# Fitting a three-helix minibinder to HPr

A methionine sits on one helix of our target, with a long, flexible, oily side chain that a partner could nestle against. The target is an HPr family phosphocarrier protein from Salipaludibacillus, and the binder is a 93-residue miniprotein with three helices.

Target sequence: MKLSKDIQLNEPFNMSKVLKLVQLCSTFSSDIYIHKNMTAYNSKCVLGTANIIISMKENDHFFISADGSDAKEALDQVGAFFEKTGAESPVKV

Starting binder: GEEEEDEERRERRRRRFQRLFRRLSRMIEELREEFRGVSPEEAERIAERIHREFARVMRKAYAEGDEDGLAEKVSEFVDRLEALLRERKRAAQ

Folding the sequences together gives this model.
Amino acid sequence: MKLSKDIQLNEPFNMSKVLKLVQLCSTFSSDIYIHKNMTAYNSKCVLGTANIIISMKENDHFFISADGSDAKEALDQVGAFFEKTGAESPVKV
Amino acid sequence: GEEEEDEERRERRRRRFQRLFRRLSRMIEELREEFRGVSPEEAERIAERIHREFARVMRKAYAEGDEDGLAEKVSEFVDRLEALLRERKRAAQ
């Protein structure tokens, strides 16, 4: 099952938060990707995740996708880790 | 005041990480494109190993407790890898 969740970054991540994010994402069996500017970054890869997250500015928008048997739980926990929960039911389009 | 100086130090550190991660990402892409005598599958395995070793360095340095020490260890890793790749290119010529 493949799901996605929109995220707004409220403040920049420091490196400790990036490492904790990768650790959290690695606990799920789902493939989890961070999507920004039409590019997808593997959230279980420290370099890829650090590269995209550390370049983000306050209030940047991106989305995460999860594909696997635990995709719903993964998006719920990863979304909460960003301290903002995006809607899984997007607008009417 | 002192809070402004702390914020400027954090920003300088963030920019240093951005440069280091960009350098490392470019070196890995160059490995995939210019690694002579290596199949696409072997180049991908080498890239994966580099990602794993980088992640190990990051986690160990973070566990030891400060972001300035982390930046130094990341810089050392990137410099060592760059030197090894340059020597390999020179030996191949």
């Amino acid at each position: 099952m493949k799901l996605s969740k929109d995220i707004q970054l409220n403040e920049p991540f420091n490196m400790s938060k990036v490492l904790k994010l990768v650790q959290l994402c690695s606990t799920f069996s789902s493939d989890i990707y961070i999507h920004k500017n039409m590019t997808a970054y593997n959230s279980k890869c420290v370099l890829g995740t650090a590269n995209i997250i550390i370049s983000m500015k306050e209030n940047d928008h991106f989305f995460i996708s999860a594909d696997g048997s635990d995709a719903k739980e993964a998006l719920d926990q990863v979304g909460a880790f960003f301290e903002k929960t995006g809607a899984e039911s997007p607008v009417k389009v | 005041g002192e809070e402004e100086e702390d914020e400027e130090r954090r920003e300088r550190r963030r920019r240093r990480f951005q440069r280091l991660f960009r350098r490392l990402s470019r070196m890995i892409e160059e490995l995939r494109e210019e690694f002579r005598g290596v199949s696409p599958e072997e180049a991908e395995r080498i890239a994966e190993r580099i990602h794993r070793e980088f992640a190990r360095v990051m986690r160990k340095a973070y566990a030891e407790g400060d972001e300035d020490g982390l930046a130094e260890k990341v810089s050392e890793f990137v410099d060592r890898l760059e030197a090894l790749l340059r020597e390999r290119k020179r030996a191949a010529q």

The structures here are all modeled, and every effect on binding is a prediction drawn from them. Each variant is compared with the working design, the best one so far. At first that is the starting binder, which the modeling cannot place on the target with confidence.

## The binder's helical face

The predicted outcome of F17R in helix 1, with F54I and Y62W in helix 2, is a loss of binding. The mutations swap one ring for a charge, trim another and enlarge a third. Neither this variant nor the start docks convincingly, so contacts cannot explain the difference.

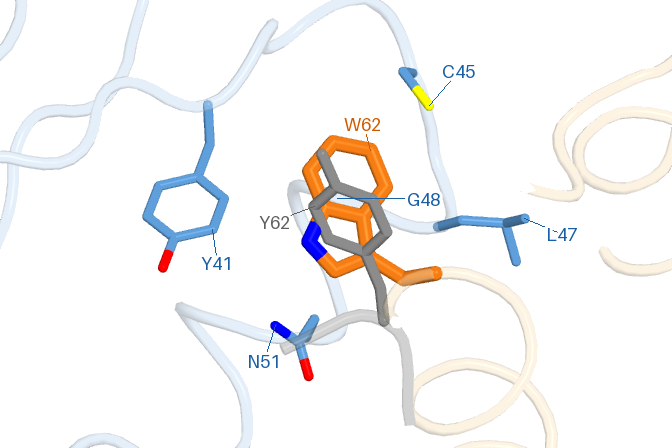
Y62W near target Tyr41, Cys45, Leu47, Gly48 and Asn51, with the old binder overlaid on the new pose; old side chains are gray, new ones orange and target residues blue. The close-ups each come from a single predicted structure, whose polar contacts are dashed; some don't hold up in repeat predictions, and the text doesn't count them.

Modeling suggests that, with F21H and S25E in helix 1, F54I, and E67Y in helix 3, the binder loses affinity. Helix 1 becomes more polar, but the placement stays too uncertain to say whether that matters.

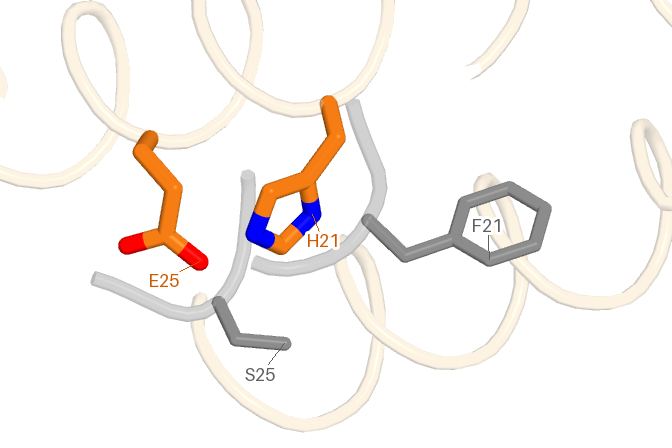
F21H and S25E, with the old binder overlaid on the new pose and no target residue close enough to draw.

With Q18L, F21V and S25K in helix 1, plus F54Y, the binder is expected to bind less tightly. Position 18 turns oily, 21 shrinks, 25 gains a charge and 54 a hydroxyl, yet no dependable interface emerges.

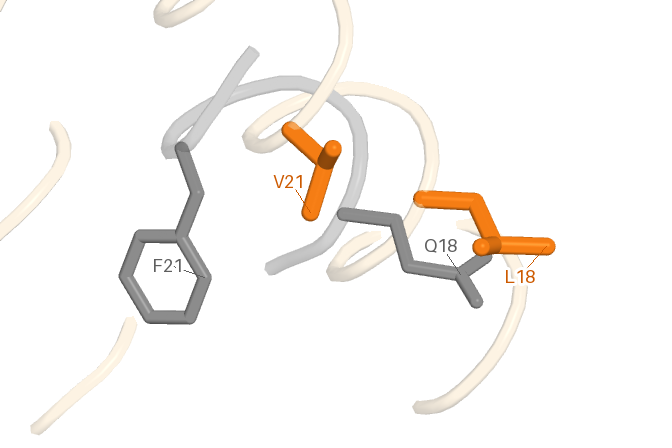
F21V and Q18L, with the old binder overlaid on the new pose and no target residue within drawing range.

Once I28L in helix 1, F54Y, and E67L and L70F in helix 3 are introduced, the design becomes a weaker binder in the model. Extra hydrophobic surface on helix 3 is not enough to settle its position.

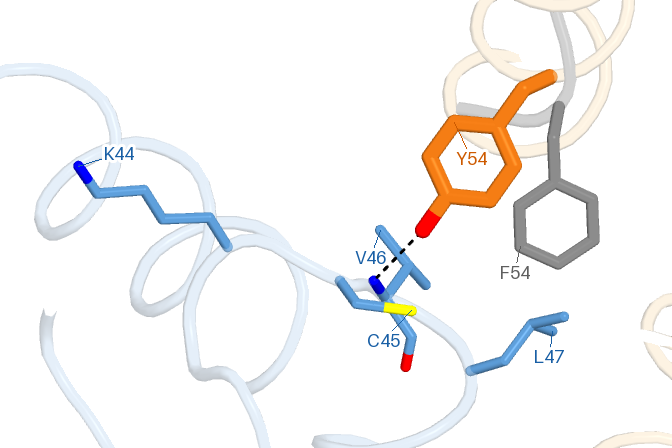
F54Y beside target Lys44, Cys45, Val46 and Leu47, with the old binder overlaid on the new pose.

The computed outcome of Q18Y, S25Q and E67R is a loss of binding. These add a ring, an amide and a charge reversal, again without a reliable pose to interpret. The start remains the working design.

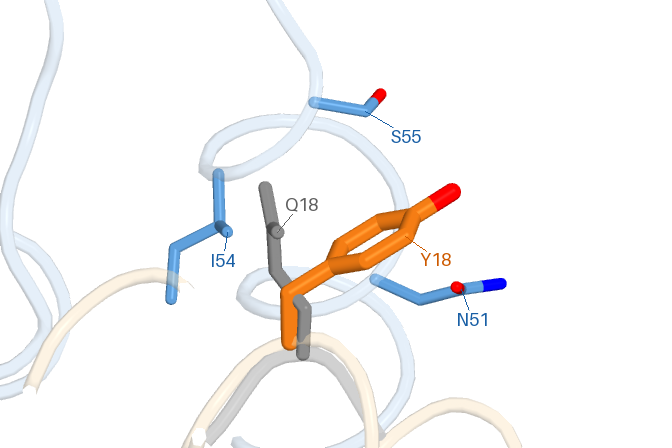
Q18Y near target Asn51, Ile54 and Ser55, with the old binder overlaid on the new pose.

Modeling suggests that, upon F21I and the loop mutation G65D, the binder gains affinity. It now docks confidently, with Ile21 against the target's Leu47, Ala50 and Asn51. A compact, branched side chain may suit this patch better than a ring. Asp65 has no lasting contact yet, but the paired mutations cannot be credited separately. Both enter the working design.

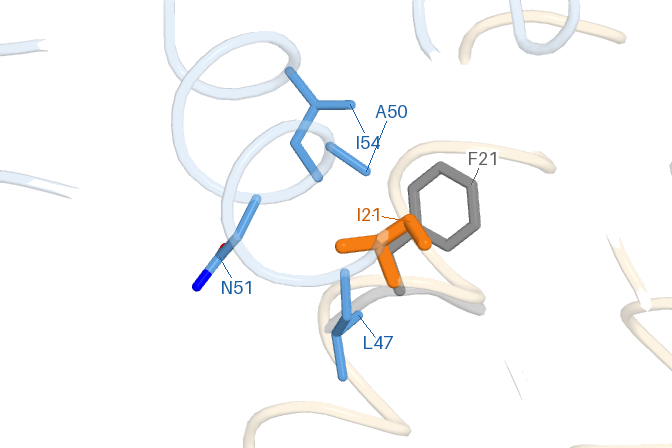
F21I against target Leu47, Ala50, Asn51 and Ile54, with the old binder overlaid on the new pose.

## Around the target's Val46, Leu47 and Ser16

With H51D and F54Y in helix 2, the binder is expected to bind far less tightly. In the working design, His51 rests on the target's Cys45 and Leu47, and Phe54 on Val46 and Leu47. The variant has no trustworthy pose. Burying a hydroxyl among oily side chains could be costly, though the new charge is also a suspect.

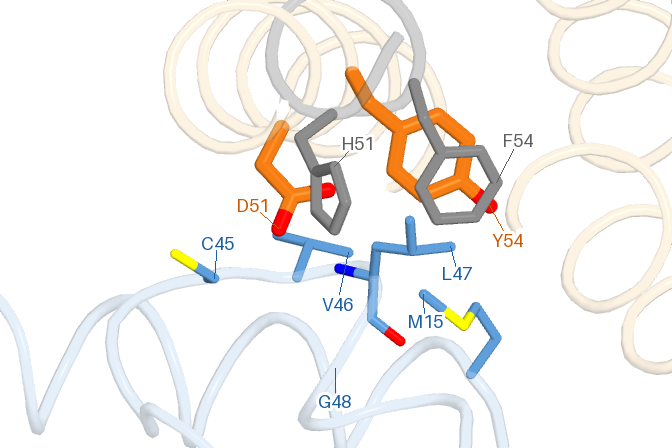
H51D and F54Y near target Met15, Cys45, Val46, Leu47 and Gly48.

Once S25E, R59L in helix 2, and E67M are introduced, the design becomes a much weaker binder in the model, with no clear placement. Binder Ser25 had hydrogen-bonded to the target's Asn51, and Arg59 lay against Leu19. Binder Glu67 touched Asn14 and hydrogen-bonded to Ser16, including its backbone, a role methionine is poorly suited to fill.

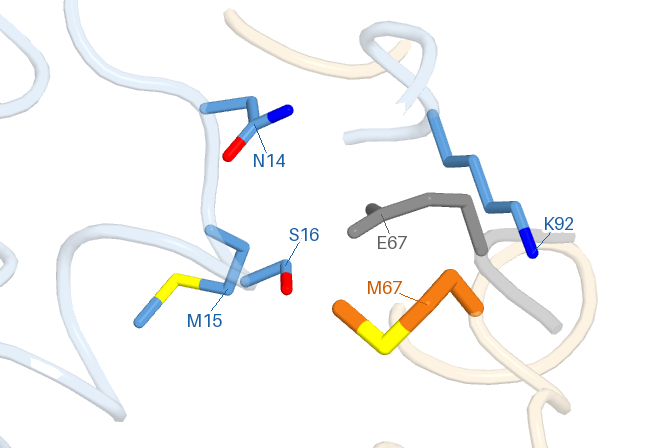
E67M near target Asn14, Met15, Ser16 and Lys92.

The predicted outcome of R14P and I21W in helix 1, with Y62K and E67L, is a large loss of binding. The confident pose disappears, and there are several possible causes. Proline can disrupt the helix where Arg14 touched the target's Pro12, and tryptophan may crowd the patch that held Ile21. Lysine replaces a ring lying on the target's Ser16, Leu19 and Lys20, while leucine cannot keep Glu67's hydrogen bonds.

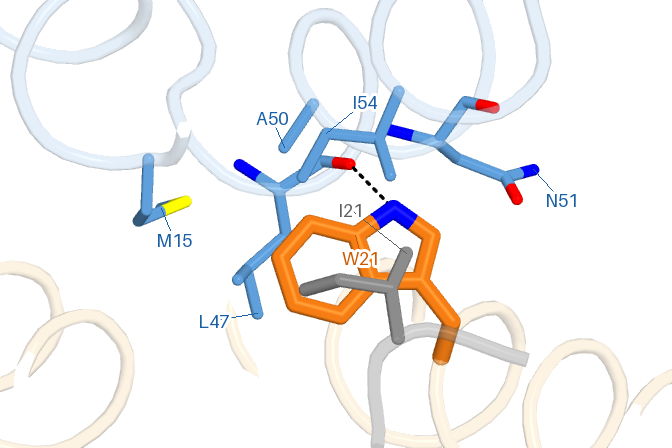
I21W near target Met15, Leu47, Ala50, Asn51 and Ile54.

## Around the target's Met15

Modeling suggests that, upon R10L and F17Y in helix 1, the binder loses much of its affinity. Arg10 had no regular partner, whereas Phe17 sat against the target's Met15, Val18 and Ile54. The variant no longer docks reliably, plausibly because that greasy spot has little to offer a hydroxyl, although R10L cannot be excluded.

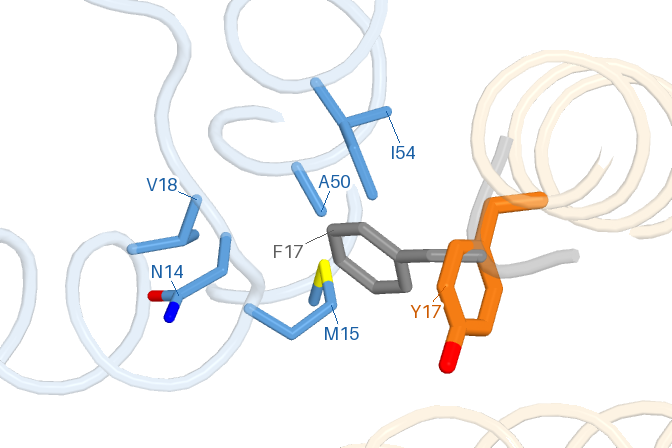
F17Y near target Asn14, Met15, Val18, Ala50 and Ile54.

With L24I in helix 1 and E67L, L70I and A71M in helix 3, the binder is expected to bind far less tightly. Binder Leu24 had touched the target's Leu47, while Leu70 and Ala71 met Met15. Reshaping these contacts and removing Glu67's hydrogen bonds leaves no convincing pose, so being hydrophobic is apparently not sufficient here. The working design still carries only F21I and G65D.

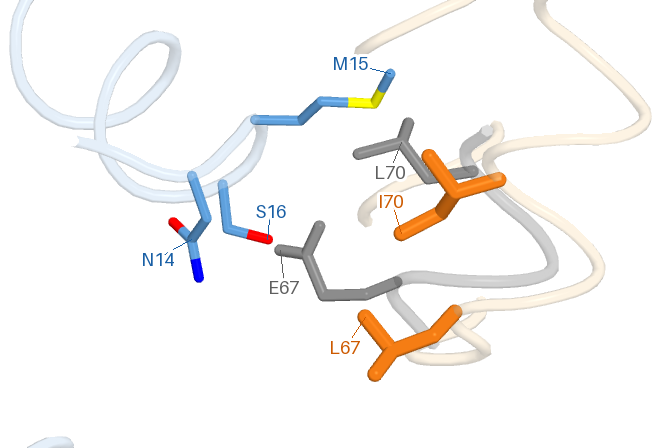
E67L and L70I near target Asn14, Met15 and Ser16, with the variant overlaid on the earlier design's pose.

## The target's backbone and Asn51

Once I28V in helix 1 and A47V, H51D and Y62V in helix 2 are introduced, the design becomes a tighter binder in the model. All are carried forward. Where His51 only packed, Asp51 touches the target's Cys45 and Val46 and hydrogen-bonds to the backbone of Val46 and Leu47. A carboxylate is a natural partner for exposed backbone NH groups. Its presence here shifts suspicion for the earlier H51D and F54Y loss toward the tyrosine, without proving it.

Binder Val62 keeps the target's Ser16 and Leu19 but trades Lys20 for Met15. Val28 rests on Leu47, which Ile28 only grazed, and the binder's Val47 stays out of steady contact. Elsewhere, binder Met58 shifts from Val46 to Leu19, Arg14 leaves Pro12, and Glu67 leaves Asn14.

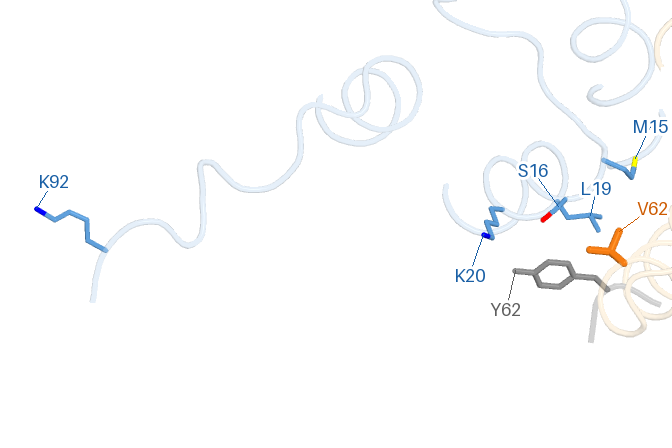
Y62V near target Met15, Ser16, Leu19, Lys20 and Lys92.

The predicted outcome of Q18L, S25E and M27R in helix 1, with E67M, is a gain in binding, and this variant becomes the working design. Leu18 gives up glutamine's hydrogen bond to the backbone of the target's Ile54 but lies against both Ile54 and Ser55. Ser25 had come to merely brush Leu47 and Asn51; the longer Glu25 packs against both and hydrogen-bonds to Asn51. Binder Arg22 also bonds to Asn51, and Arg14 to the Ser55 backbone.

Positions 27 and 67 make no consistent contact before or after. S25E and E67M both appeared in an earlier loss, but that variant included R59L, and Glu67 then still had hydrogen bonds to lose. The effect of a mutation probably depends on the design around it.

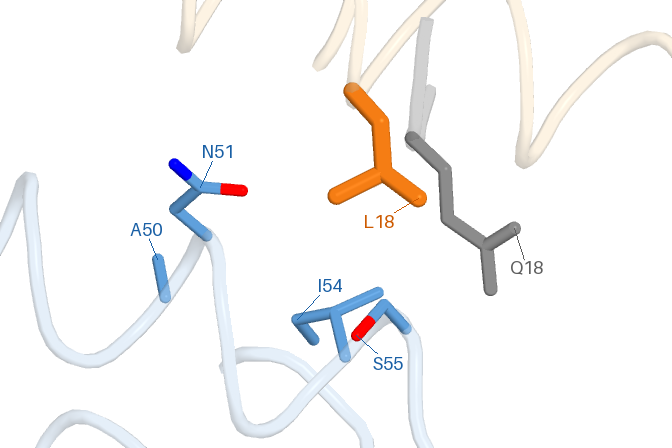
Q18L near target Ala50, Asn51, Ile54 and Ser55.

## The hydrophobic center and its edges

Modeling suggests that, upon I46T in helix 2, D66S in the following loop, and L70F, the binder gains affinity. Phe70 meets the target's Met15 as leucine did, and an aromatic ring can pair well with methionine's sulfur. Ser66 just reaches the target's Val93, while position 46 remains out of contact. Binder Phe17 and Ile21 gain packing on Ala50, and Met58 on Val18, suggesting a snugger fit overall. No mutation is isolated, and the working design takes all three.

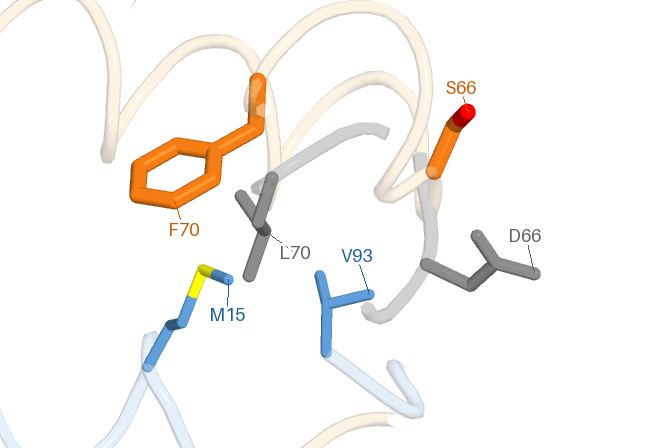
L70F and D66S with target Met15 and Val93.

With E34A in helix 1 and R80K in helix 3, the binder is expected to bind about as tightly as before. Neither position engages the target in either version, which fits the neutral result. The mutations are not kept.

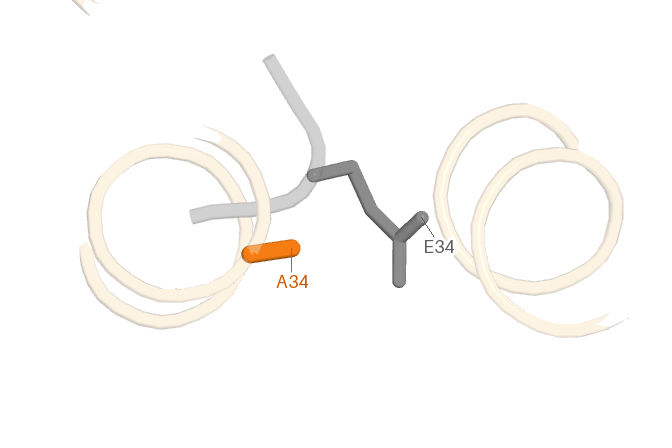
E34A, with no target residue close enough to draw.

Once L18I, D51Y and M58R are introduced, the design becomes a far weaker binder in the model, with no dependable pose. Tyrosine cannot reproduce Asp51's carboxylate grip on the target backbone. Arginine brings a charge to where Met58, in helix 2, lay among the target's Met15, Val18, Leu19 and Val46. Either could be damaging, and isoleucine also reshapes the contact with Ile54 and Ser55.

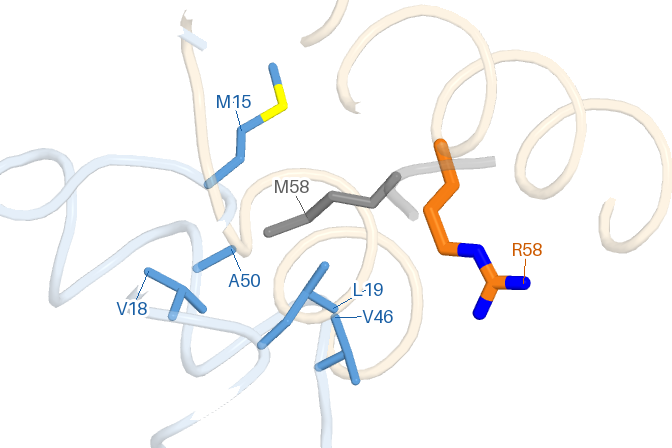
M58R near target Met15, Val18, Leu19, Val46 and Ala50, with the variant overlaid on the earlier design's pose.

The predicted outcome of L24I and F54I is a loss of binding, though the binder still docks. Both new side chains keep the target's Leu47, but the binder's Ile54 no longer reaches Val46 as the larger phenylalanine did. Binder Phe17 and Ile21 also lose Ala50, and Glu25 stops packing on Asn51, hinting at a looser fit along helix 1. These mutations are left behind.

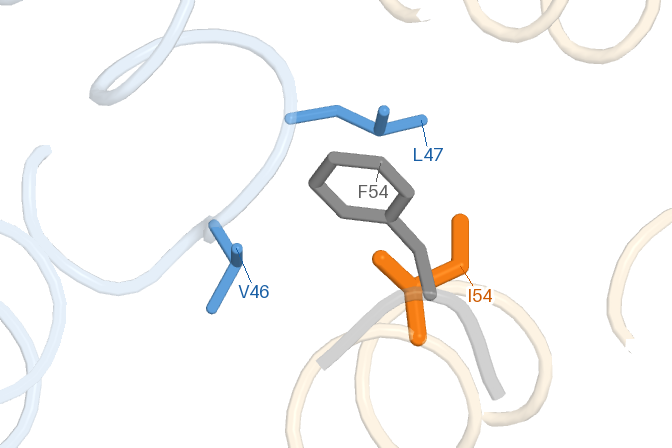
F54I beside target Val46 and Leu47.

## What this target wants

The best design overall is the one completed by I46T, D66S and L70F. It has a confidently modeled interface and is predicted to bind far better than the start.

Final binder: GEEEEDEERRERRRRRFLRLIRRLERRVEELREEFRGVSPEEAERTVERIDREFARVMRKAVAEDSMDGFAEKVSEFVDRLEALLRERKRAAQ

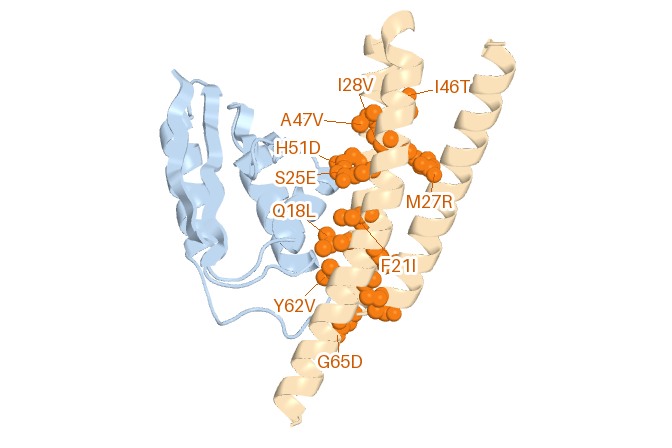
The final complex, with the target pale blue, the binder pale orange and side chains that differ from the start as orange spheres.

The predictions favor a well-fitted hydrophobic center. Binder Phe17, Met58, Val62, Met67 and Phe70 gather around the target's Met15 in the final model. Ile21, Leu24 and Phe54 cover its Leu47, with Phe54 and Ala55 against Val46. Leu18 meets the target's Ile54 and Ser55, and Arg59 lies along Leu19.

Around that center, they favor polar side chains with definite partners. Binder Asp51 bonds to the backbone of Val46 and Leu47, while Arg22 and Glu25 bond to Asn51. Arg14 reaches the backbone of Ile54 and Ser55, despite the like charge of the target's nearby Lys57. Asp65 ends up against the target's tail, touching Val91 and bonding to the backbone of Lys92 and Val93.

The predictions lean against hydroxyls or charges at binder positions 17, 54 and 58, bulky rings at 21, tyrosine at 51, and isoleucine at 24 or 54. Because every variant combines mutations, these are tendencies, and no single substitution has been tested alone.